# Shaping a nanobody against PrtN

How does a binder grip a surface that is part charged, part greasy and part bare backbone? The pyocin activator protein PrtN from Variovorax paradoxus poses this problem: its helices mix acidic, basic and hydrophobic side chains, and a neighbouring loop exposes main-chain polar groups. Burying any polar group costs it contact with water, which the binder has to repay.

The target sequence is: MTPSALDSSSFEALHMELREALEAKHGPLLGGRALVTSMGHNTSAGLRQAQKRGQVPVALFNLPNRRGYFALTSDVAAWLARARLTGAPASKKGQPIETS

The starting nanobody, 126 residues long, is: QVQLVESGGGPVEAGGSLRLSCAASGRTLSIYDVAWFRQAPGKEREFLSVLFPGGSSVSIADSVKGRFTMSRDPAKITVYLQMNGLKPEDTAVYYCAAVLTPNYRSYRDPSRWDDWGQGTQVTVSS

Predicted starting complex, target first:
Amino acid sequence: MTPSALDSSSFEALHMELREALEAKHGPLLGGRALVTSMGHNTSAGLRQAQKRGQVPVALFNLPNRRGYFALTSDVAAWLARARLTGAPASKKGQPIETS
Amino acid sequence: QVQLVESGGGPVEAGGSLRLSCAASGRTLSIYDVAWFRQAPGKEREFLSVLFPGGSSVSIADSVKGRFTMSRDPAKITVYLQMNGLKPEDTAVYYCAAVLTPNYRSYRDPSRWDDWGQGTQVTVSS
């Protein structure tokens, strides 16, 4: 049995579980501190730098009349589910930093 | 490992539209990060767009912003690049790329991507 055959049903179950938990706490939209923490960063500046470098693994967007970046809670949950099921680090600090 | 096949390229007149498709042999792309790149003659591979699981597009290159969009079909088997308002400078070989295991390399960097299609030619005439 190969680990590369990640089961779609396992992903869907974990994604739904994480989405429900995160949406119960934060609603369908993550911004501010909740977004920064959910992406494994300590500061909004750290997240902003990762965004500029194309290193944020979910879509970030702006809203009319709102400052700062947002993400859909469902998208963050999907990324976390994939990280959990593949064994990849969920945090930037768990991976080697790109040297170039 | 996933084998990717692009389709939908070909000749098109300036101002026209094309929709490129990317599919994986024998599995869905629903849990992969998927990106489009292009390479014009004599140029380096250029990042165009990325689509993460969950269906949201993260980034579109400035040169194509407002003209190109990524999407998935409802069955999540195929990823599309819709190309509108095509210009002669869009002439290139277009590649789809995919990665399953999350990482923090820049999605603009070709080395982030584990699996690549062989490309489809788009030629825009004036």
């Amino acid at each position: 049995m190969t680990p590369s055959a990640l089961d779609s049903s396992s992903f869907e179950a974990l994604h739904m579980e994480l989405r429900e938990a995160l949406e119960a706490k934060h609603g369908p939209l993550l911004g501010g501190r909740a977004l920064v923490t959910s992406m494994g960063h300590n500061t909004s500046a750290g997240l902003r730098q990762a965004q500029k470098r194309g290193q944020v693994p979910v879509a970030l967007f702006n809203l009319p009349n709102r400052r700062g970046y947002f993400a859909l809670t469902s998208d963050v949950a999907a990324w976390l589910a994939r990280a959990r099921l593949t064994g990849a680090p969920a945090s930037k600090k768990g991976q080697p930093i790109e040297t170039s | 490992q996933v084998q990717l096949v692009e389709s939908g390229g070909g000749p098109v007149e300036a101002g026209g539209s094309l929709r490129l498709s990317c599919a994986a042999s024998g599995r869905t792309l629903s849990i992969y990060d998927v990106a489009w790149f292009r390479q014009a003659p004599g140029k380096e591979r250029e990042f165009l767009s990325v689509l993460f699981p969950g269906g949201s597009s993260v980034s579109i290159a400035d040169s194509v912003k407002g003209r190109f969009t990524m999407s998935r079909d409802p069955a999540k088997i195929t990823v599309y690049l819709q190309m509108n308002g095509l210009k002669p400078e869009d002439t290139a070989v277009y590649y789809c790329a995919a990665v399953l295991t999350p990482n923090y390399r820049s999605y603009r960097d070709p080395s982030r991507w584990d699996d690549w299609g062989q490309g489809t030619q788009v030629t825009v005439s004036s």

All structures and binding effects described here are predicted by computation, and none is measured. Residues are numbered sequentially along each chain, without an antibody numbering scheme. Each trial mutates the incumbent, the best design so far, and is judged against it. CDR1, CDR2 and CDR3 are the nanobody's binding loops.

## Position 100 and the target's helices

Q: Binder Ser30 grazes target Ser8, while binder Leu100 rests on target Leu6 and hydrogen-bonds through its backbone to target Arg82. What does S30N/L100Y do?

A: The pair is predicted to be beneficial and becomes the incumbent. Tyr100 keeps the backbone bond and packs against target Pro3, Leu6, Arg82 and Thr86, while Asn30 lightly touches target Ser8 and Glu12. The broader ring may cover more surface, but either mutation could be responsible.

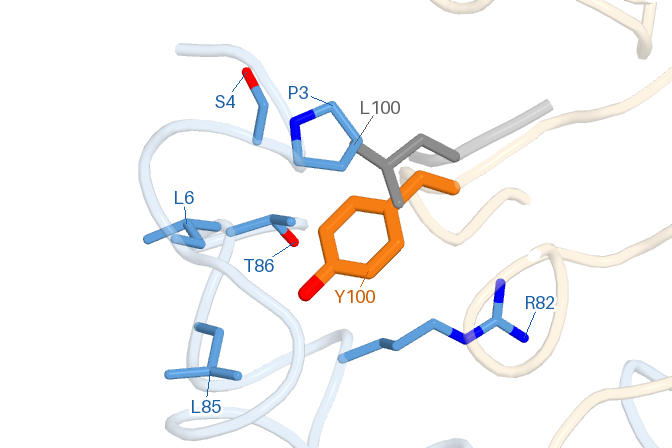
L100Y is shown near target Pro3, Leu6, Arg82 and Thr86, with the old side chain gray, the new one orange and target residues blue. Throughout, dashed lines are the polar contacts of just the one model drawn; a bond that most other predictions lack is treated as absent in the text.

Q: Binder Val99 only brushes target Arg82, beside the more extensive contacts of Tyr100. How does V99P/Y100L fare?

A: It is predicted to be deleterious, and no reliable pose emerges. Leucine is compatible with a pose in the starting design, so suspicion falls on proline, which restricts the backbone, though the trial does not isolate it.

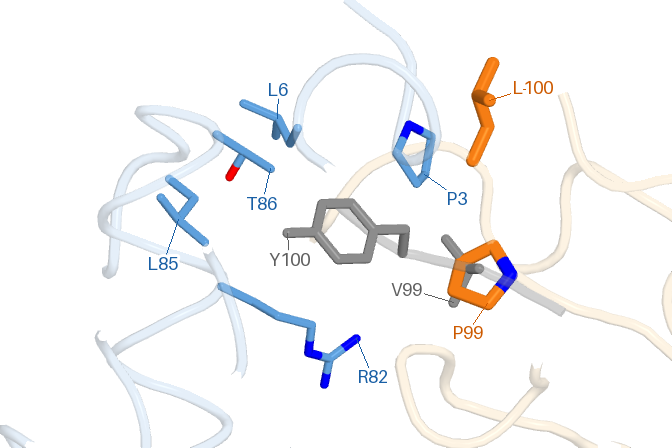
Y100L and V99P are laid onto the earlier pose near target Leu6, Arg82 and Thr86.

Q: Binder Gly55 lies at the edge of target Asp75, and Tyr100 still sits against target Arg82 and its neighbours. What follows from G55R/Y100K?

A: The change is predicted to be strongly deleterious, again without a trustworthy pose. Lysine might be repelled by target Arg82, or arginine might crowd the space glycine leaves open.

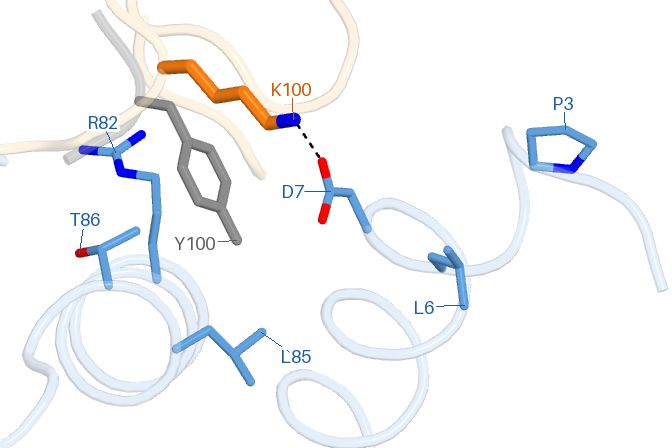
Y100K is shown with target Leu6, Asp7, Arg82 and Thr86.

## CDR3 and the target's loop

Q: Binder Arg108 hydrogen-bonds to the backbone of target Lys52 and Arg53. What happens with R108Y?

A: This mutation is predicted to be beneficial and is carried forward. Tyr108 gives up those bonds and lies against target Arg53 and Gly54, while binder Pro102 and Tyr104 lose their packing on target Trp79. A flat, uncharged ring plausibly suits this basic stretch better than another positive charge does.

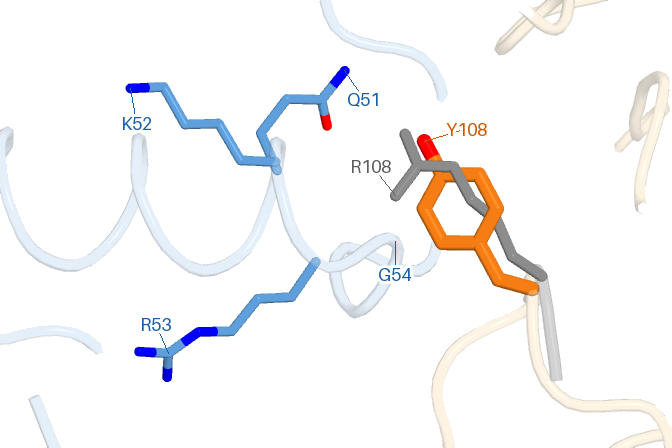
R108Y is shown beside target Lys52, Arg53 and Gly54.

Q: Binder Tyr100 now packs on target Pro3 and keeps its backbone bond to target Arg82. Binder Tyr107 rests on target Gly54, with a hydrogen bond between their backbones. What about Y100S/Y107R?

A: Together they are predicted to be beneficial, giving a new incumbent. Ser100 makes only glancing contacts. Arg107 retains both interactions with target Gly54 and adds a bond to the backbone of target Val56, and elsewhere binder Ser56 gains a bond to target Asp75. Arginine's reach toward a backbone carbonyl may explain the gain, and a ring at 100 appears dispensable.

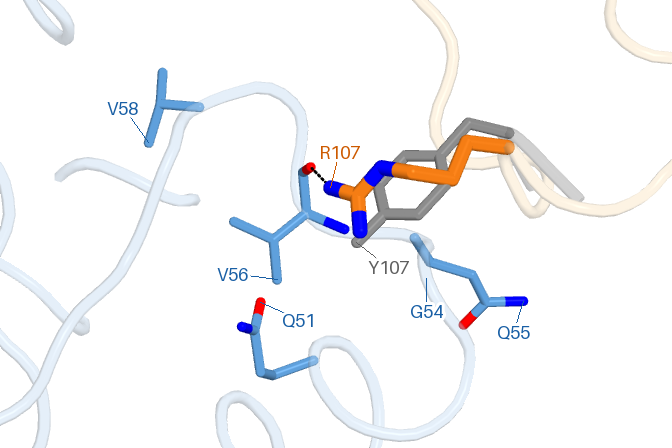
Y107R is shown with target Gly54, Gln55 and Val56.

Q: Binder Val99 and Ser100 skim target Arg82, Ser100 also skims target Thr86, and binder Thr101 has no lasting contact. Does V99N/S100M/T101K matter?

A: The triple mutation is predicted to be beneficial and takes over as incumbent. The new residues touch as little as the old ones, so their contacts do not explain it. Binder Tyr104 trades packing on target Trp79 for a backbone bond to target Gln55, which suggests that CDR3 settles differently.

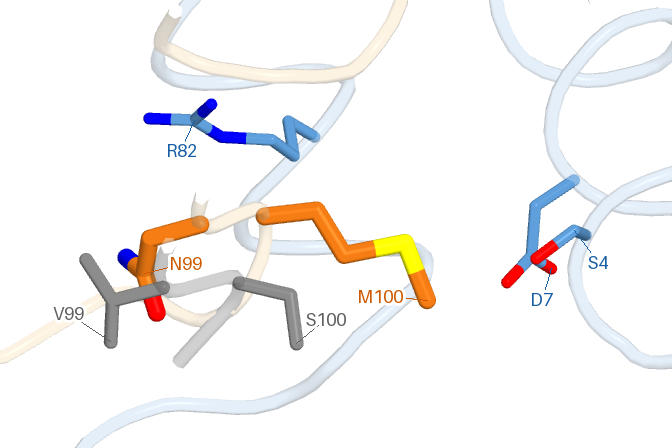
S100M and V99N are shown near target Ser4, Asp7 and Arg82.

Q: Binder Ser106 hydrogen-bonds to the backbone of target Arg53. With basic target residues so close, what does S106D do?

A: It is predicted to be strongly deleterious. Asp106 only grazes target Arg53, Gly54 and Gln55, and both its own position's bond and that of binder Tyr104 disappear. Serine can donate a hydrogen bond to a carbonyl, whereas a carboxylate cannot. The partner that counts here seems to be the backbone, whatever the charge on nearby side chains.

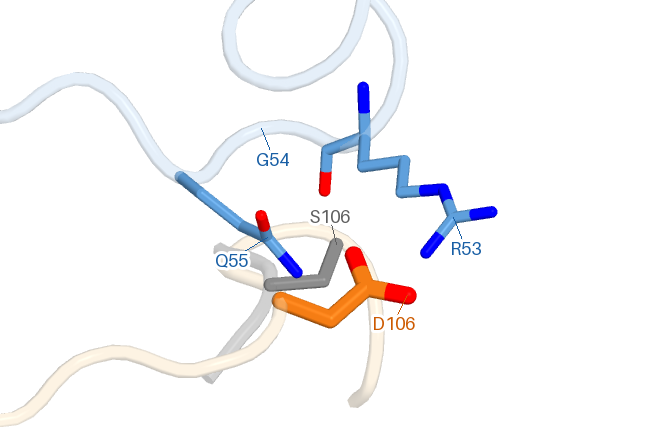
S106D is shown with target Arg53, Gly54 and Gln55.

Q: Binder Tyr108 lies on target Arg53 and Gly54. How does Y108L compare?

A: Leucine is predicted to be deleterious, and it holds no steady contact with the target. Since tyrosine outperforms both arginine and leucine here, removing the charge is probably only part of its advantage. A broad, flat face seems to matter too.

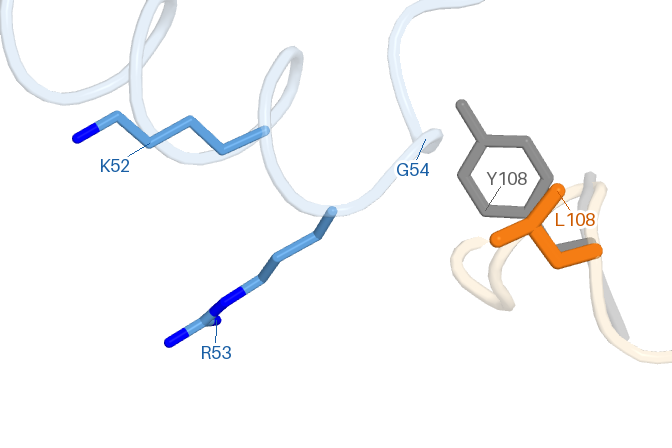
Y108L is shown beside target Lys52, Arg53 and Gly54.

## CDR2 and its surroundings

Q: Binder Tyr32 makes marginal contact with target Arg82, as binder Ser57 does with target Ala59. What is the effect of Y32F/S57R?

A: The pair is predicted to be strongly deleterious. Phe32 remains peripheral and Arg57 reaches target Phe61, while binder Tyr104 loses its bond to target Gln55 and returns to target Trp79. The bulky arginine may disturb the fit, or the missing hydroxyl may matter within the nanobody.

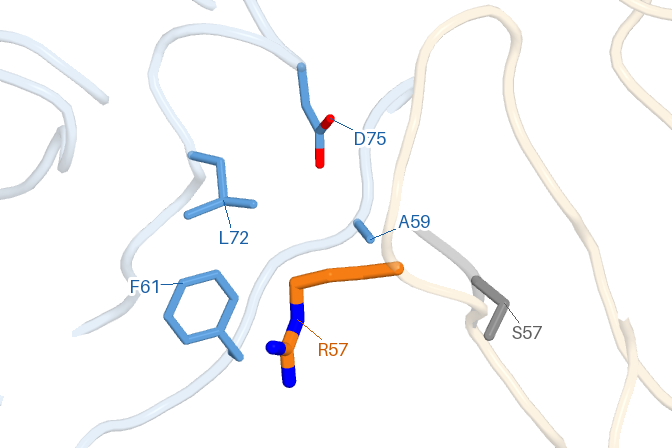
S57R is shown among target Ala59, Phe61, Leu72 and Asp75.

Q: Binder Phe52 covers target Pro57, Val58 and Ala59, and binder Arg107 bonds to the backbone of target Gly54 and Val56. How does F52W/R107N turn out?

A: This combination is predicted to be deleterious. Trp52 keeps the packing and adds a bond to the backbone of target Pro57. Asn107 gains a second bond to target Gly54 but loses target Val56, presumably being too short. Binder Ile31 also stops packing on target Arg82, and the Tyr104 bond goes. New hydrogen bonds need not repay such losses.

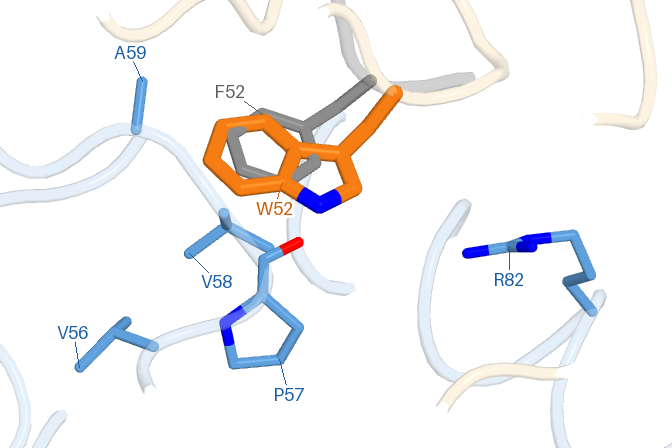
F52W is shown with target Pro57, Val58 and Ala59.

Q: Binder Val58 joins Phe52 in packing on target Ala59. What comes of F52Y/V58I?

A: Modest as they look, these mutations are predicted to be deleterious. Tyr52 covers the same three target residues, but Ile58 scarcely meets target Ala59. Binder Ile31 loses its hold on target Arg82, and Tyr104 its bond to target Gln55. Extra bulk in CDR2 may displace the other loops, although neither mutation is tested alone.

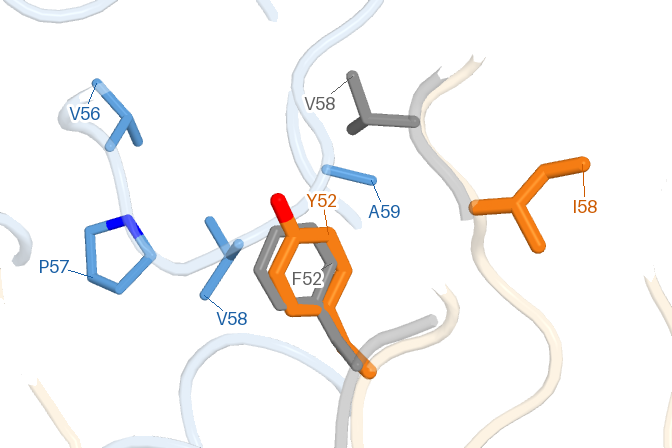
F52Y and V58I are shown against target Pro57, Val58 and Ala59.

Q: Binder Gly55 is just within reach of target Asp75, and binder Pro102 of target Thr86. What does G55R/P102E bring?

A: The result is predicted to be deleterious. Glu102 forms a salt bridge with target Arg82, bonds to target Trp79 and packs on target Ala83, but Arg55 finds no stable partner and the pose shifts. The new bridge may come at the expense of the overall fit, perhaps because proline helps to shape CDR3.

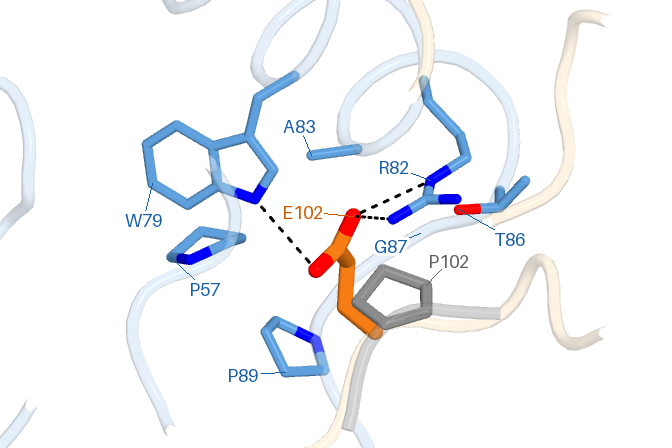
P102E is shown near target Trp79, Arg82 and Ala83.

## CDR1 and the rim of the interface

Q: Binder Asn103, in CDR3, has no persistent contact with the target. Does N103D change anything?

A: It is predicted to be neutral, so the incumbent stays. Asp103 is equally detached, and its charge probably remains in water.

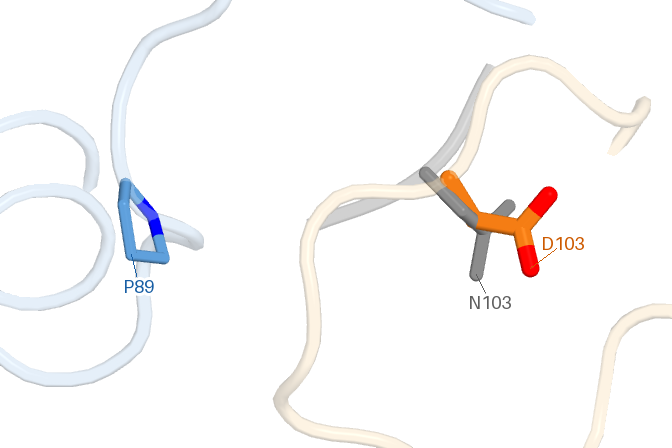
N103D is shown with target Pro89.

Q: Binder Ile31 packs on target Phe11 and Arg82, and its backbone bonds to the latter. What happens with I31Y?

A: This mutation is predicted to be neutral and is not kept. Tyr31 leaves target Arg82 and spreads over target Leu6, Asp7, Ser8 and Phe11. One set of contacts apparently substitutes for the other.

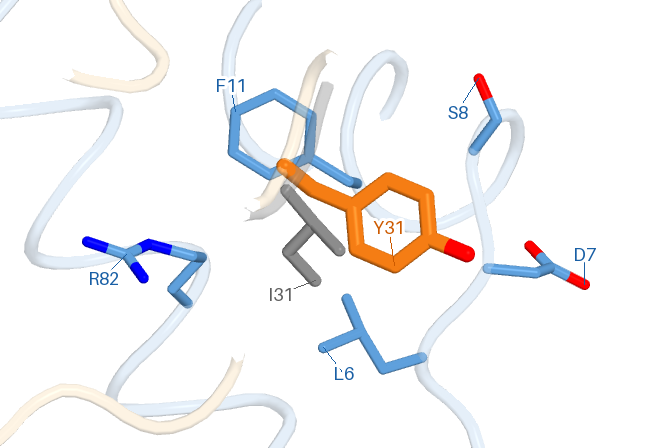
I31Y is shown among target Leu6, Asp7, Ser8, Phe11 and Arg82.

Q: Binder Asn30 now hydrogen-bonds to target Ser8 and Glu12, and binder Asp33 forms a salt bridge with target Arg82. How does N30S/D33E fare?

A: The two together are predicted to be deleterious. Ser30 rests on target Phe11 without either bond. Glu33 preserves the bridge, but binder Ile31 loses its backbone bond to target Arg82, and binder Pro53 its packing there. The shorter residue at 30, the longer acid at 33, or both could be to blame.

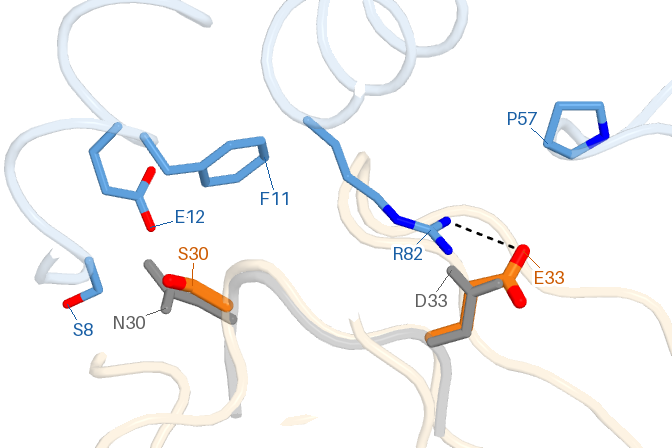
N30S and D33E are shown with target Ser8, Phe11, Glu12 and Arg82.

Q: With binder Asp33 paired to target Arg82, what does D33S do alone?

A: It is predicted to be strongly deleterious, leaving no dependable pose. Serine cannot balance the arginine's charge, which suggests that this salt bridge anchors the interface.

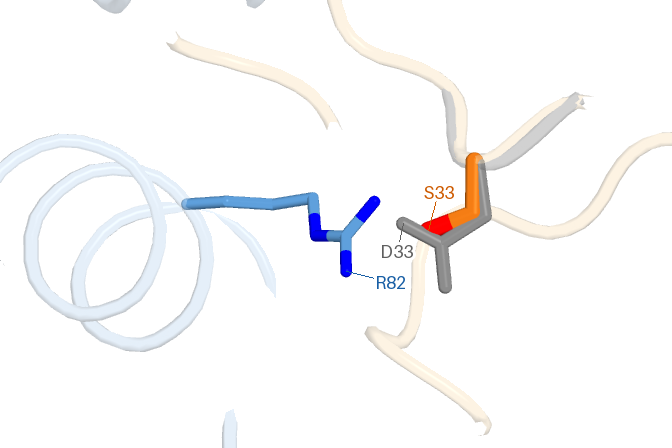
D33S is laid onto the earlier pose beside target Arg82.

Q: Back in CDR2, binder Gly55 hardly touches target Asp75. What is the effect of G55T?

A: Threonine is predicted to be neutral and is not adopted. It packs on target Leu72 and Asp75, bonding to the latter through both backbone and side chain. However, the pose shifts and binder Ser56 loses its own bond to target Asp75, so gains and losses probably cancel.

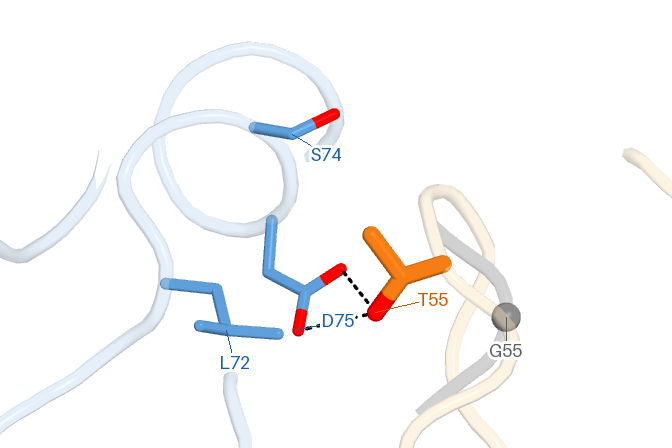
G55T is shown with target Leu72, Ser74 and Asp75.

Q: Binder Tyr32 brushes target Arg82, while binder Arg107 holds target Gly54 and Val56. What follows from Y32D/R107Y?

A: This pair is predicted to be deleterious. Asp32 forms no salt bridge with target Arg82, and Tyr107 keeps target Gly54 but loses the bond to target Val56. Binder Asn30 also releases target Glu12. The outcome fits a preference for arginine at 107, though that position never changes alone.

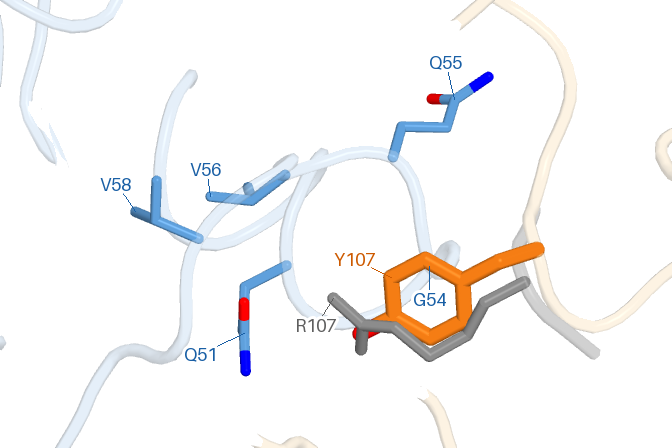
R107Y is shown beside target Gly54, Gln55 and Val56.

## What PrtN wants from a binder

The best design is the incumbent produced by V99N/S100M/T101K. Relative to the start it carries S30N/V99N/L100M/T101K/Y107R/R108Y and is predicted to be far better, with moderate confidence in its modelled interface.

Its sequence is: QVQLVESGGGPVEAGGSLRLSCAASGRTLNIYDVAWFRQAPGKEREFLSVLFPGGSSVSIADSVKGRFTMSRDPAKITVYLQMNGLKPEDTAVYYCAANMKPNYRSRYDPSRWDDWGQGTQVTVSS

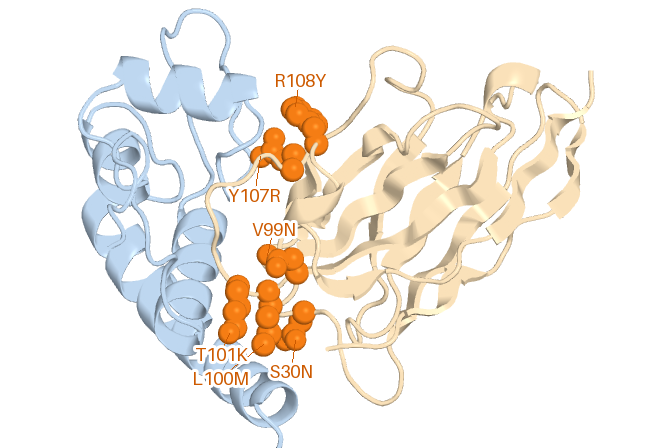
The final complex is shown with the target pale blue, the binder pale orange and the side chains that differ from the start as orange spheres.

The predictions favor an acid at binder position 33, with aspartate the best supported, to pair with target Arg82. Along the target's loop from Arg53 to Val56, they favor residues that meet the backbone: a small donor such as serine at 106, a flat tyrosine at 108 and, less certainly, a long arginine at 107. They also lean toward keeping Phe52 on target Pro57 to Ala59, and Asn30 against target Ser8 and Glu12, although that evidence comes from combined mutations.

Binder position 31 accepts isoleucine or tyrosine against target Phe11, 55 accepts glycine or threonine, and 103 tolerates an acid. The predictions argue most clearly against replacing the acid at 33 with serine, placing an acid at 106 or exchanging the ring at 108 for leucine. More tentatively, they discourage proline at 99 and large side chains added to CDR2, where new contacts tend to arrive alongside the loss of existing ones.